A helical minibinder against a Nudix hydrolase domain

The starting design was a 77-residue minibinder that laid its second and third helices, and the loop between them, against a Nudix hydrolase domain-containing protein from Lachnoclostridium phytofermentans.

Target sequence: MEKYKIVVKGLVKNEGKYAIVQRWYDDRIQDPYRWGFVDGQIEFGESPDKAVVRLIREQLGIDSVMDRVLYTWTYMVGDTFYIGICYECFALQTETILSEDLQKMMWVVPKQFAKHIDNEDIIHDLRMVMEF

Starting binder sequence: NNDDDDEDFDELADEAADVIERFLSGRGDPKDAAEELAEIMARMADEILETGELDEEQREAYAIVNRVYRAIMERLQ

Computed backbone of the complex, before any changes:
């Protein structure tokens, strides 16, 4: 049997703006202190669409509704196959309470993504599915 | 919506193959094909989690579907 992990990313939206976050700890993609989106691994037995809503609640302190799969990707880390799924979600609130692993967050329009997010893989993937 | 609760990975891979075949034969809107593939891949991931297993054939199938999906998305830019 092959080693695998499933990671999810949530683009949570309110009135045309998306929540972006800045972490200060390393995640598995080695992106400390850079801007990105809410993400994380699924829990045991958890479906990915439920995981993204849980992660938004845990990291931003807001409820959300998963709207659709926005895009998917795969990659290898050593001998482990990673499945990535990015969802678009609707925020049910905009007032946030950040988890301890987040340093900052902002609500930004897509035109501002490239201003704050310098991870070229993230920007490339977003440009596949939206204009900015 | 969970009307497809008995689908297994192989059935989902066949669904993806059908979408890809329609796209390659010039039928349908490429955007609709990409959206269908993204949803099918999400369900394939659910199936992997439900069984708790991923064999080499399943990994290769997922990777191929994802590669075609992303190629379609690149053309839509």
């Amino acid at each position: 049997m092959e080693k695998y992990k499933i990671v999810v990313k949530g683009l949570v939206k309110n009135e045309g703006k998306y929540a972006i976050v800045q972490r200060w700890y390393d995640d598995r993609i080695q992106d400390p202190y850079r801007w990105g989106f809410v993400d994380g691994q699924i829990e045991f037995g958890e479906s990915p669409d439920k995981a993204v809503v849980r992660l938004i609640r845990e990291q931003l302190g807001i409820d959300s509704v998963m709207d659709r799969v926005l895009y998917t990707w795969t990659y290898m880390v050593g001998d482990t196959f990673y499945i990535g799924i990015c969802y678009e979600c609707f925020a049910l609130q905009t007032e946030t309470i950040l988890s301890e692993d987040l340093q900052k967050m902002m609500w930004v329009v897509p035109k501002q993504f490239a201003k704050h997010i310098d991870n070229e893989d993230i920007i490339h993937d977003l440009r596949m599915v939206m204009e900015f | 919506n969970n009307d497809d609760d008995d689908e297994d990975f192989d059935e989902l891979a066949d669904e993806a193959a059908d979408v890809i075949e329609r796209f390659l034969s010039g039928r349908g809107d490429p955007k609709d094909a990409a959206e269908e593939l993204a949803e099918i891949m999400a369900r394939m991931a659910d199936e992997i989690l439900e069984t708790g297993e991923l064999d080499e054939e399943q990994r290769e199938a997922y990777a191929i579907v994802n590669r075609v999906y992303r190629a379609i998305m690149e053309r839509l830019q």

The binder's second helix touched the target's strands at Y4, I6, V69 and T72 and reached its I42 and P48, while the connecting loop ran beside the target's N-terminus. The third helix crossed the strand residues L70 to T74, F81 and I83, and ended against the target helix bearing H124, D125, M128 and V129. All structures and binding outcomes here are a model's in silico predictions, not measurements. Substitutions always refer to the binder, and each mutant was made from, and compared with, the best design so far.

K31R and E50K, made together, raised the predicted affinity. Both sat in the second helix, and neither position had a lasting contact with the target before or after. Elsewhere, the binder's D46 came against the target's P48, and its Y69 against the target's T72. The pair made the binder less negative, which may have suited nearby acidic target residues, but the contacts gave no direct explanation and neither substitution could be credited alone. Both were carried forward.

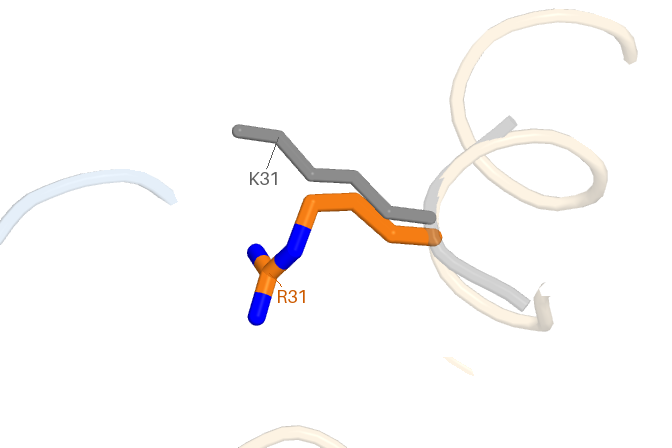
K31R, with no target residue near enough to draw; in the close-ups the old side chain is gray, the new one orange and target residues blue. Here and below, any dashes link polar atoms that lie close in one sampled model; a bond that most other predictions lack is treated as absent in the text.

With N66F and R70F in the third helix, the design was far less likely to bind, by the model, and had no reliable placement on the target. N66 had hydrogen-bonded to the target's T72 and lain against W73 and T74. R70 had bonded to the backbone of T72, formed a salt bridge with D125 and touched W73 and M128. Phenylalanine can supply none of those polar bonds, so their loss was a plausible cause, as was the added bulk. The pair was dropped.

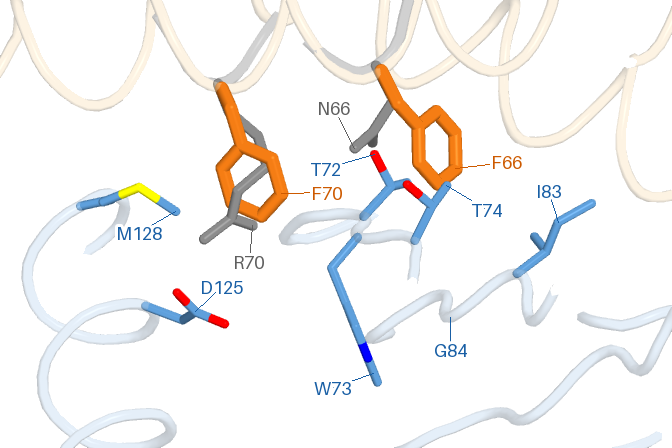
N66F and R70F laid onto the earlier design's pose, with target residues including T72, W73, T74, D125 and M128.

E74A ranked lower and was not kept. Near the end of the third helix, the glutamate had hydrogen-bonded to the target's H124, whereas alanine only grazed M128. The binder's D55 and Y69 also lost touch with the target's M1 and T72, respectively. A long polar side chain seemed useful for tying this end to the target's helix.

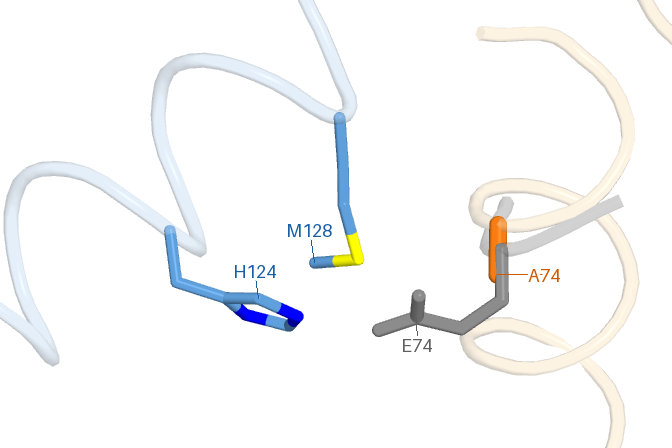
E74A beside the target's H124 and M128.

For I48V, in the second helix, the predicted effect was strongly negative. Valine still met the target's Y4, as isoleucine had, but the binder's A63, Y69 and R70 lost contact with the target's F81, T72 and W73, respectively. The third helix may have shifted, though the local contacts did not explain so large a cost for one methylene group. Isoleucine stayed.

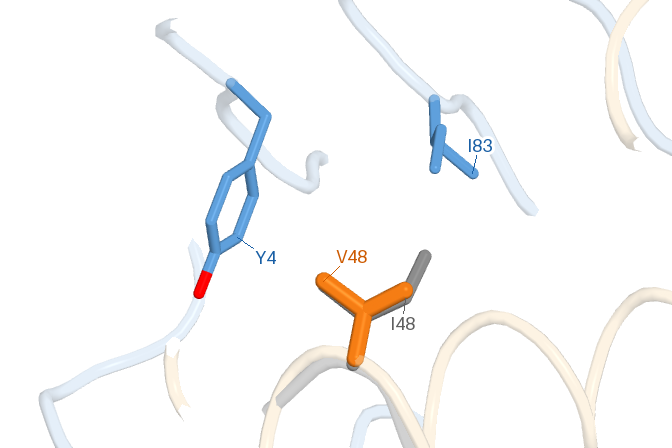
I48V with the target's Y4 and I83.

The combination of M41H and L54R was computed to be highly unfavorable, and the model could no longer settle on a bound position. M41, in the second helix, had rested on the target's T72. L54, in the loop, had lain against the target's E2 and Y4 and made a backbone-to-backbone hydrogen bond with E2. Putting polar groups in place of two hydrophobic side chains probably disturbed the packing, though either could have been responsible. Neither was retained.

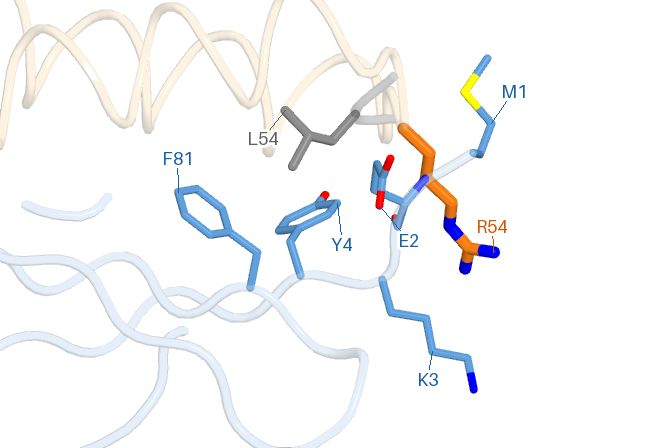
L54R laid onto the earlier design's pose, with the target's M1, E2, K3, Y4 and F81.

Y62H lowered the predicted affinity sharply, leaving no trustworthy model of the complex. From the third helix, the tyrosine had covered a largely hydrophobic patch formed by the target's T74, F81 and I83. Histidine is smaller and more polar, and presumably could not bury that surface as well. Since this substitution was made alone, it showed how much the prediction depended on this position, and the tyrosine was kept.

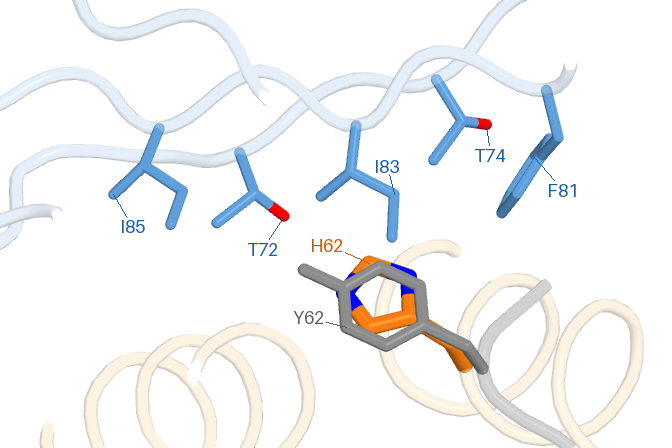
Y62H among the target's T72, T74, F81, I83 and I85.

Y69M, further along the same helix, ranked higher. Tyrosine had hydrogen-bonded to the backbone of the target's L70 and touched Y71 and T72; methionine gave up the bond but kept the packing. The binder's M73 now reached the target's Y71, and its E74 settled against H124 and M128, while the binder's D46, L54 and A63 each lost some contact. A slimmer, flexible side chain may have let the end of the helix sit more snugly. This mutant became the best design so far.

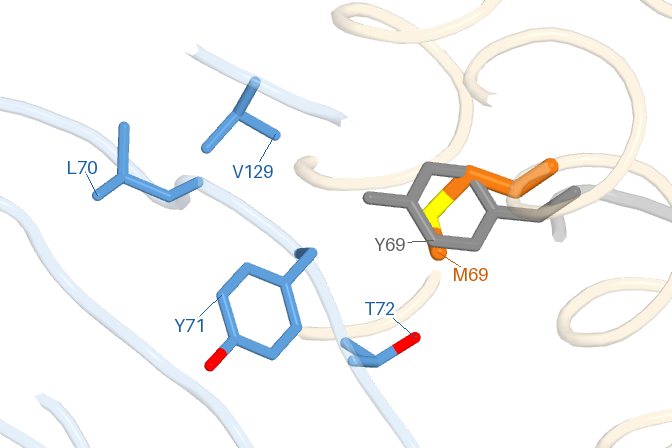
Y69M with the target's L70, Y71, T72 and V129.

L49F made binding less likely, by the model. The leucine, late in the second helix, had nestled among the target's I6, I42 and P48. Phenylalanine lay along the target's G45, E46 and S47 instead, suggesting that the ring did not fit the hydrophobic recess and had turned toward a more polar surface. New contacts elsewhere, including a hydrogen bond from the binder's Q77 to the backbone of the target's M128, did not compensate, and leucine remained.

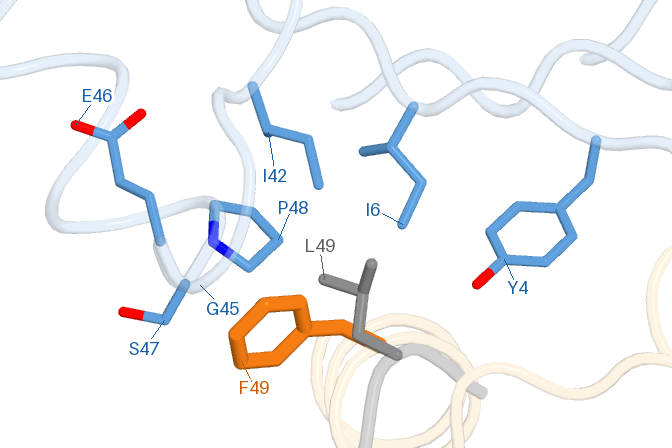
L49F with the target's I6, I42, G45, E46, S47 and P48.

L54K together with Q77L ranked far lower, with no dependable docked structure, and was discarded. In the best design so far, L54 lay on the target's Y4 and F81, and the C-terminal Q77 hydrogen-bonded to the backbone of the target's R127 while touching R127 and M128. A charge at 54 may have been poorly suited to those aromatic rings, as with the earlier arginine. However, both came with a second substitution, and here the leucine at 77 could not make glutamine's side-chain hydrogen bonds.

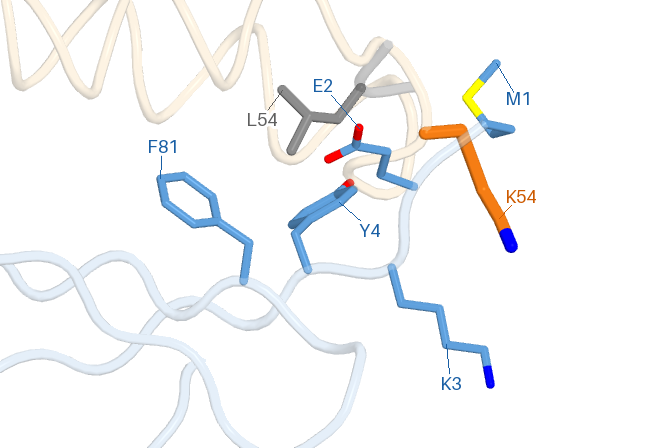
L54K laid onto the earlier design's pose, with the target's M1, E2, K3, Y4 and F81.

L54M left the predicted affinity essentially unchanged. Methionine preserved the backbone bond to the target's E2 and the packing against Y4 and F81, and it also leaned on E2; the binder's A63 regained the target's F81. Another uncharged, hydrophobic side chain could apparently do leucine's job, but without a clear gain it was not adopted.

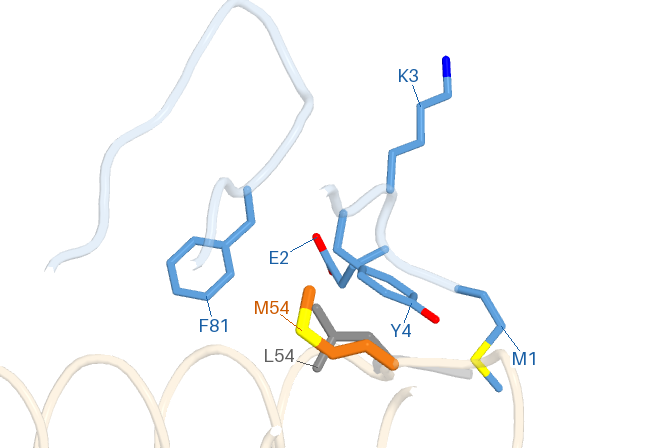
L54M with the target's M1, E2, K3, Y4 and F81.

The predicted effect of E56G was neutral. At the start of the third helix, the glutamate had sat close to the like charge of the target's E2, which glycine merely brushed. Either the repulsion was weak at this edge of the interface, or its relief was offset by glycine's poor helix propensity. The glutamate stayed.

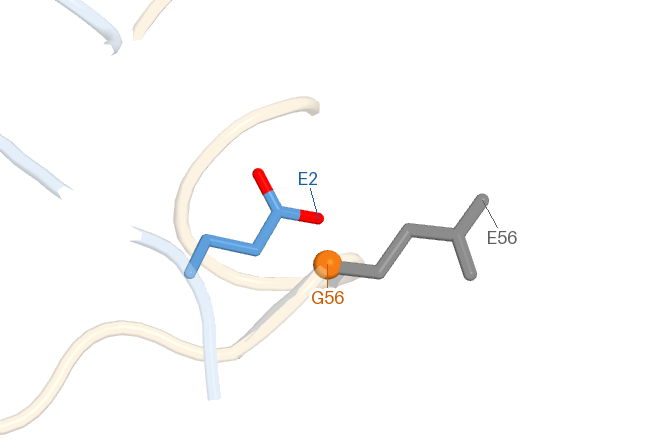
E56G next to the target's E2.

N2P ranked about level with the best design so far and was left out. Neither asparagine nor proline made a persistent contact with the target from the binder's N-terminal tail, so stiffening the backbone there probably had little bearing on the interface.

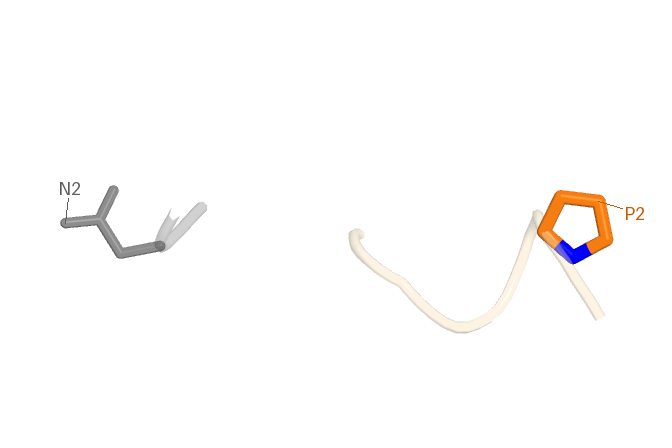
N2P, with the old binder laid onto the new pose and no target residue near enough to draw.

E39D with N66D was computed to be unfavorable. In the second helix, E39 had touched the target's V69 and hydrogen-bonded to its backbone, and the shorter aspartate no longer held on. D66 kept asparagine's bond to the target's T72 and its packing on W73 and T74, and added a bond to the backbone of W73. Lost reach at 39 or the cost of burying a charge at 66 could each account for the result. Neither was carried forward.

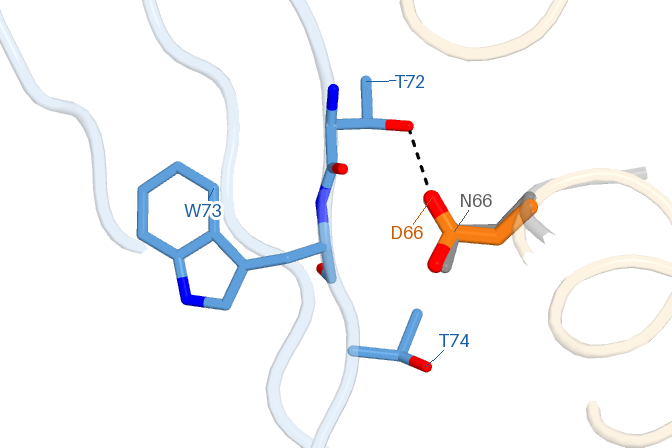
N66D with the target's T72, W73 and T74.

Predicted affinity was much lower for Y62V combined with N66H, which were also rejected. Valine still touched the target's F81 and I83 but not T74, and histidine hydrogen-bonded to T74 instead of T72. The binder's R70 lost its bond to the backbone of the target's T72, and the contacts of the second helix rearranged. Less cover at 62 would fit the Y62H result, but the altered bonding around the target's T72 may have mattered too.

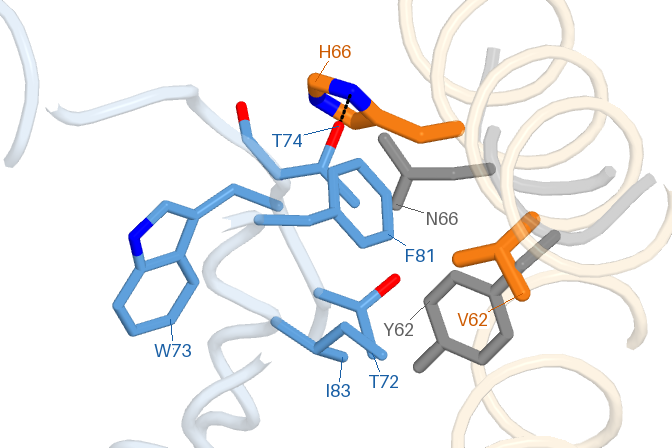
Y62V and N66H with the target's T72, W73, T74, F81 and I83.

E53V made no appreciable difference to the ranking and was not taken up. This loop position lay against the target's M1 with either side chain, so that peripheral contact seemed indifferent to whether its partner was charged or hydrophobic.

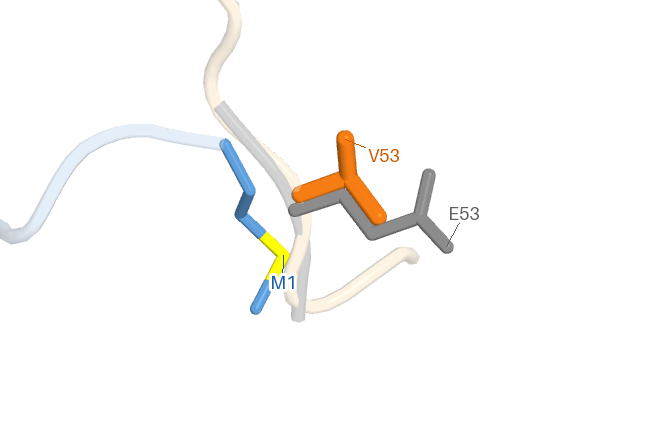
E53V beside the target's M1.

With M41L, the design was more likely to bind, by the model. Leucine only skimmed the target's T72, where methionine had rested against it, and contact with the target's V69 passed from the binder's A38 to its A42. Those changes did not obviously explain the gain. A compact hydrophobic side chain may have seated the second helix better or improved the binder's own packing, which histidine in the earlier pair might not have done. This became the best design so far.

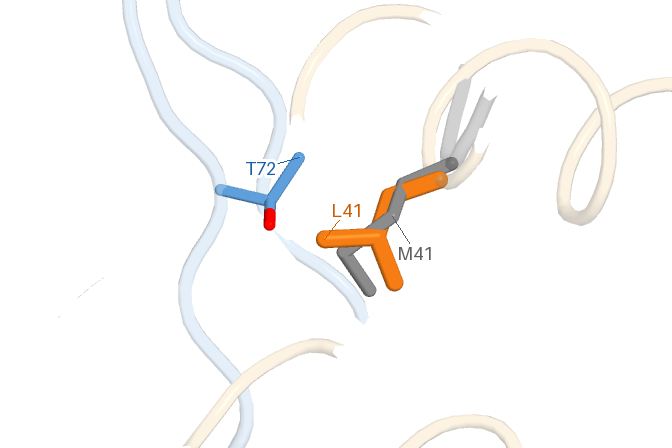
M41L beside the target's T72.

L54M, now made in the design carrying L41, was again computed to be neutral. Methionine once more kept the backbone bond to the target's E2 and the contacts with Y4 and F81, while adding packing against E2. The two side chains looked interchangeable in both backgrounds, and leucine was retained.

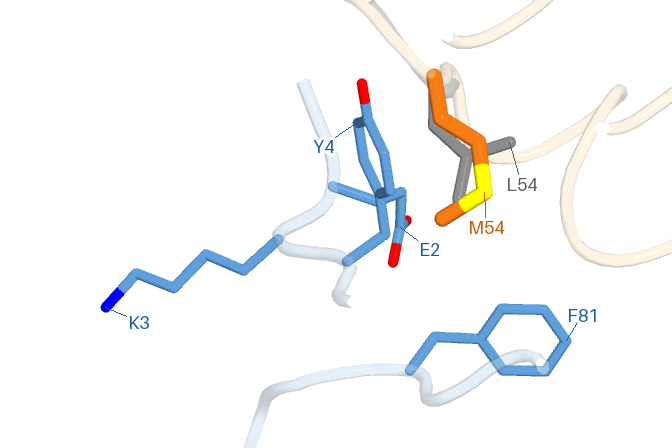
L54M with the target's E2, K3, Y4 and F81.

I48A had a negative predicted effect and was not kept. Alanine still touched the target's Y4 and gained a hydrogen bond to it through its own backbone. The binder's A42 and A45 reached the target's I85 and I83, respectively, while its R59 lost packing against the target's E2. Alanine cost less than valine had, although in a different background, so size alone did not explain this position. Isoleucine's particular shape may have helped set the helix against the target.

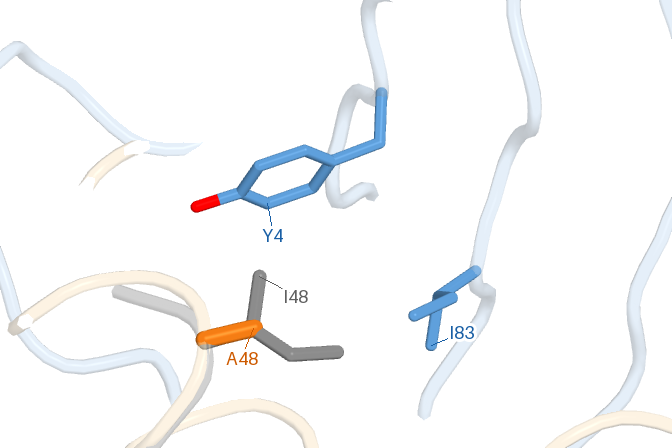
I48A with the target's Y4 and I83.

The best design overall carried K31R, E50K, Y69M and M41L. It ranked far higher than the starting design, and its interface was predicted with confidence.

Final binder sequence: NNDDDDEDFDELADEAADVIERFLSGRGDPRDAAEELAEILARMADEILKTGELDEEQREAYAIVNRVMRAIMERLQ

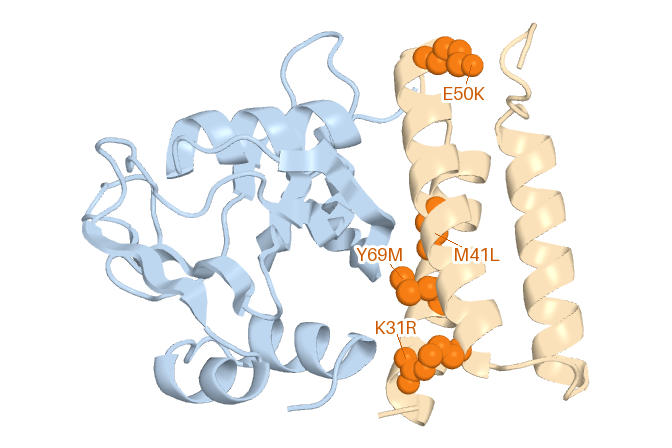
The whole final complex, with the target pale blue, the binder pale orange and side chains that differ from the start as orange spheres.

Against this target, the predictions favored well-fitted hydrophobic side chains over the strands: tyrosine at binder position 62 on the target's T74, F81 and I83, isoleucine at 48 on Y4, leucine at 49 among I6, I42 and P48, and leucine or methionine at 54 on Y4 and F81. Near the target's T72, they preferred methionine at 69 and leucine at 41. They also favored keeping the polar links, from the binder's E74 to the target's H124 and, on the evidence of paired substitutions only, from the binder's N66 to T72, R70 to T72 and D125, and E39 to the V69 backbone. R31 and K50 helped as a pair without steady target contact, while positions 2, 53 and 56 tolerated what was tried.

The predictions argued against smaller side chains at 48, 62 and 74, and against phenylalanine at 49. Less certainly, since they were never tested alone, they disfavored a positive charge at 54 and replacing N66 or R70.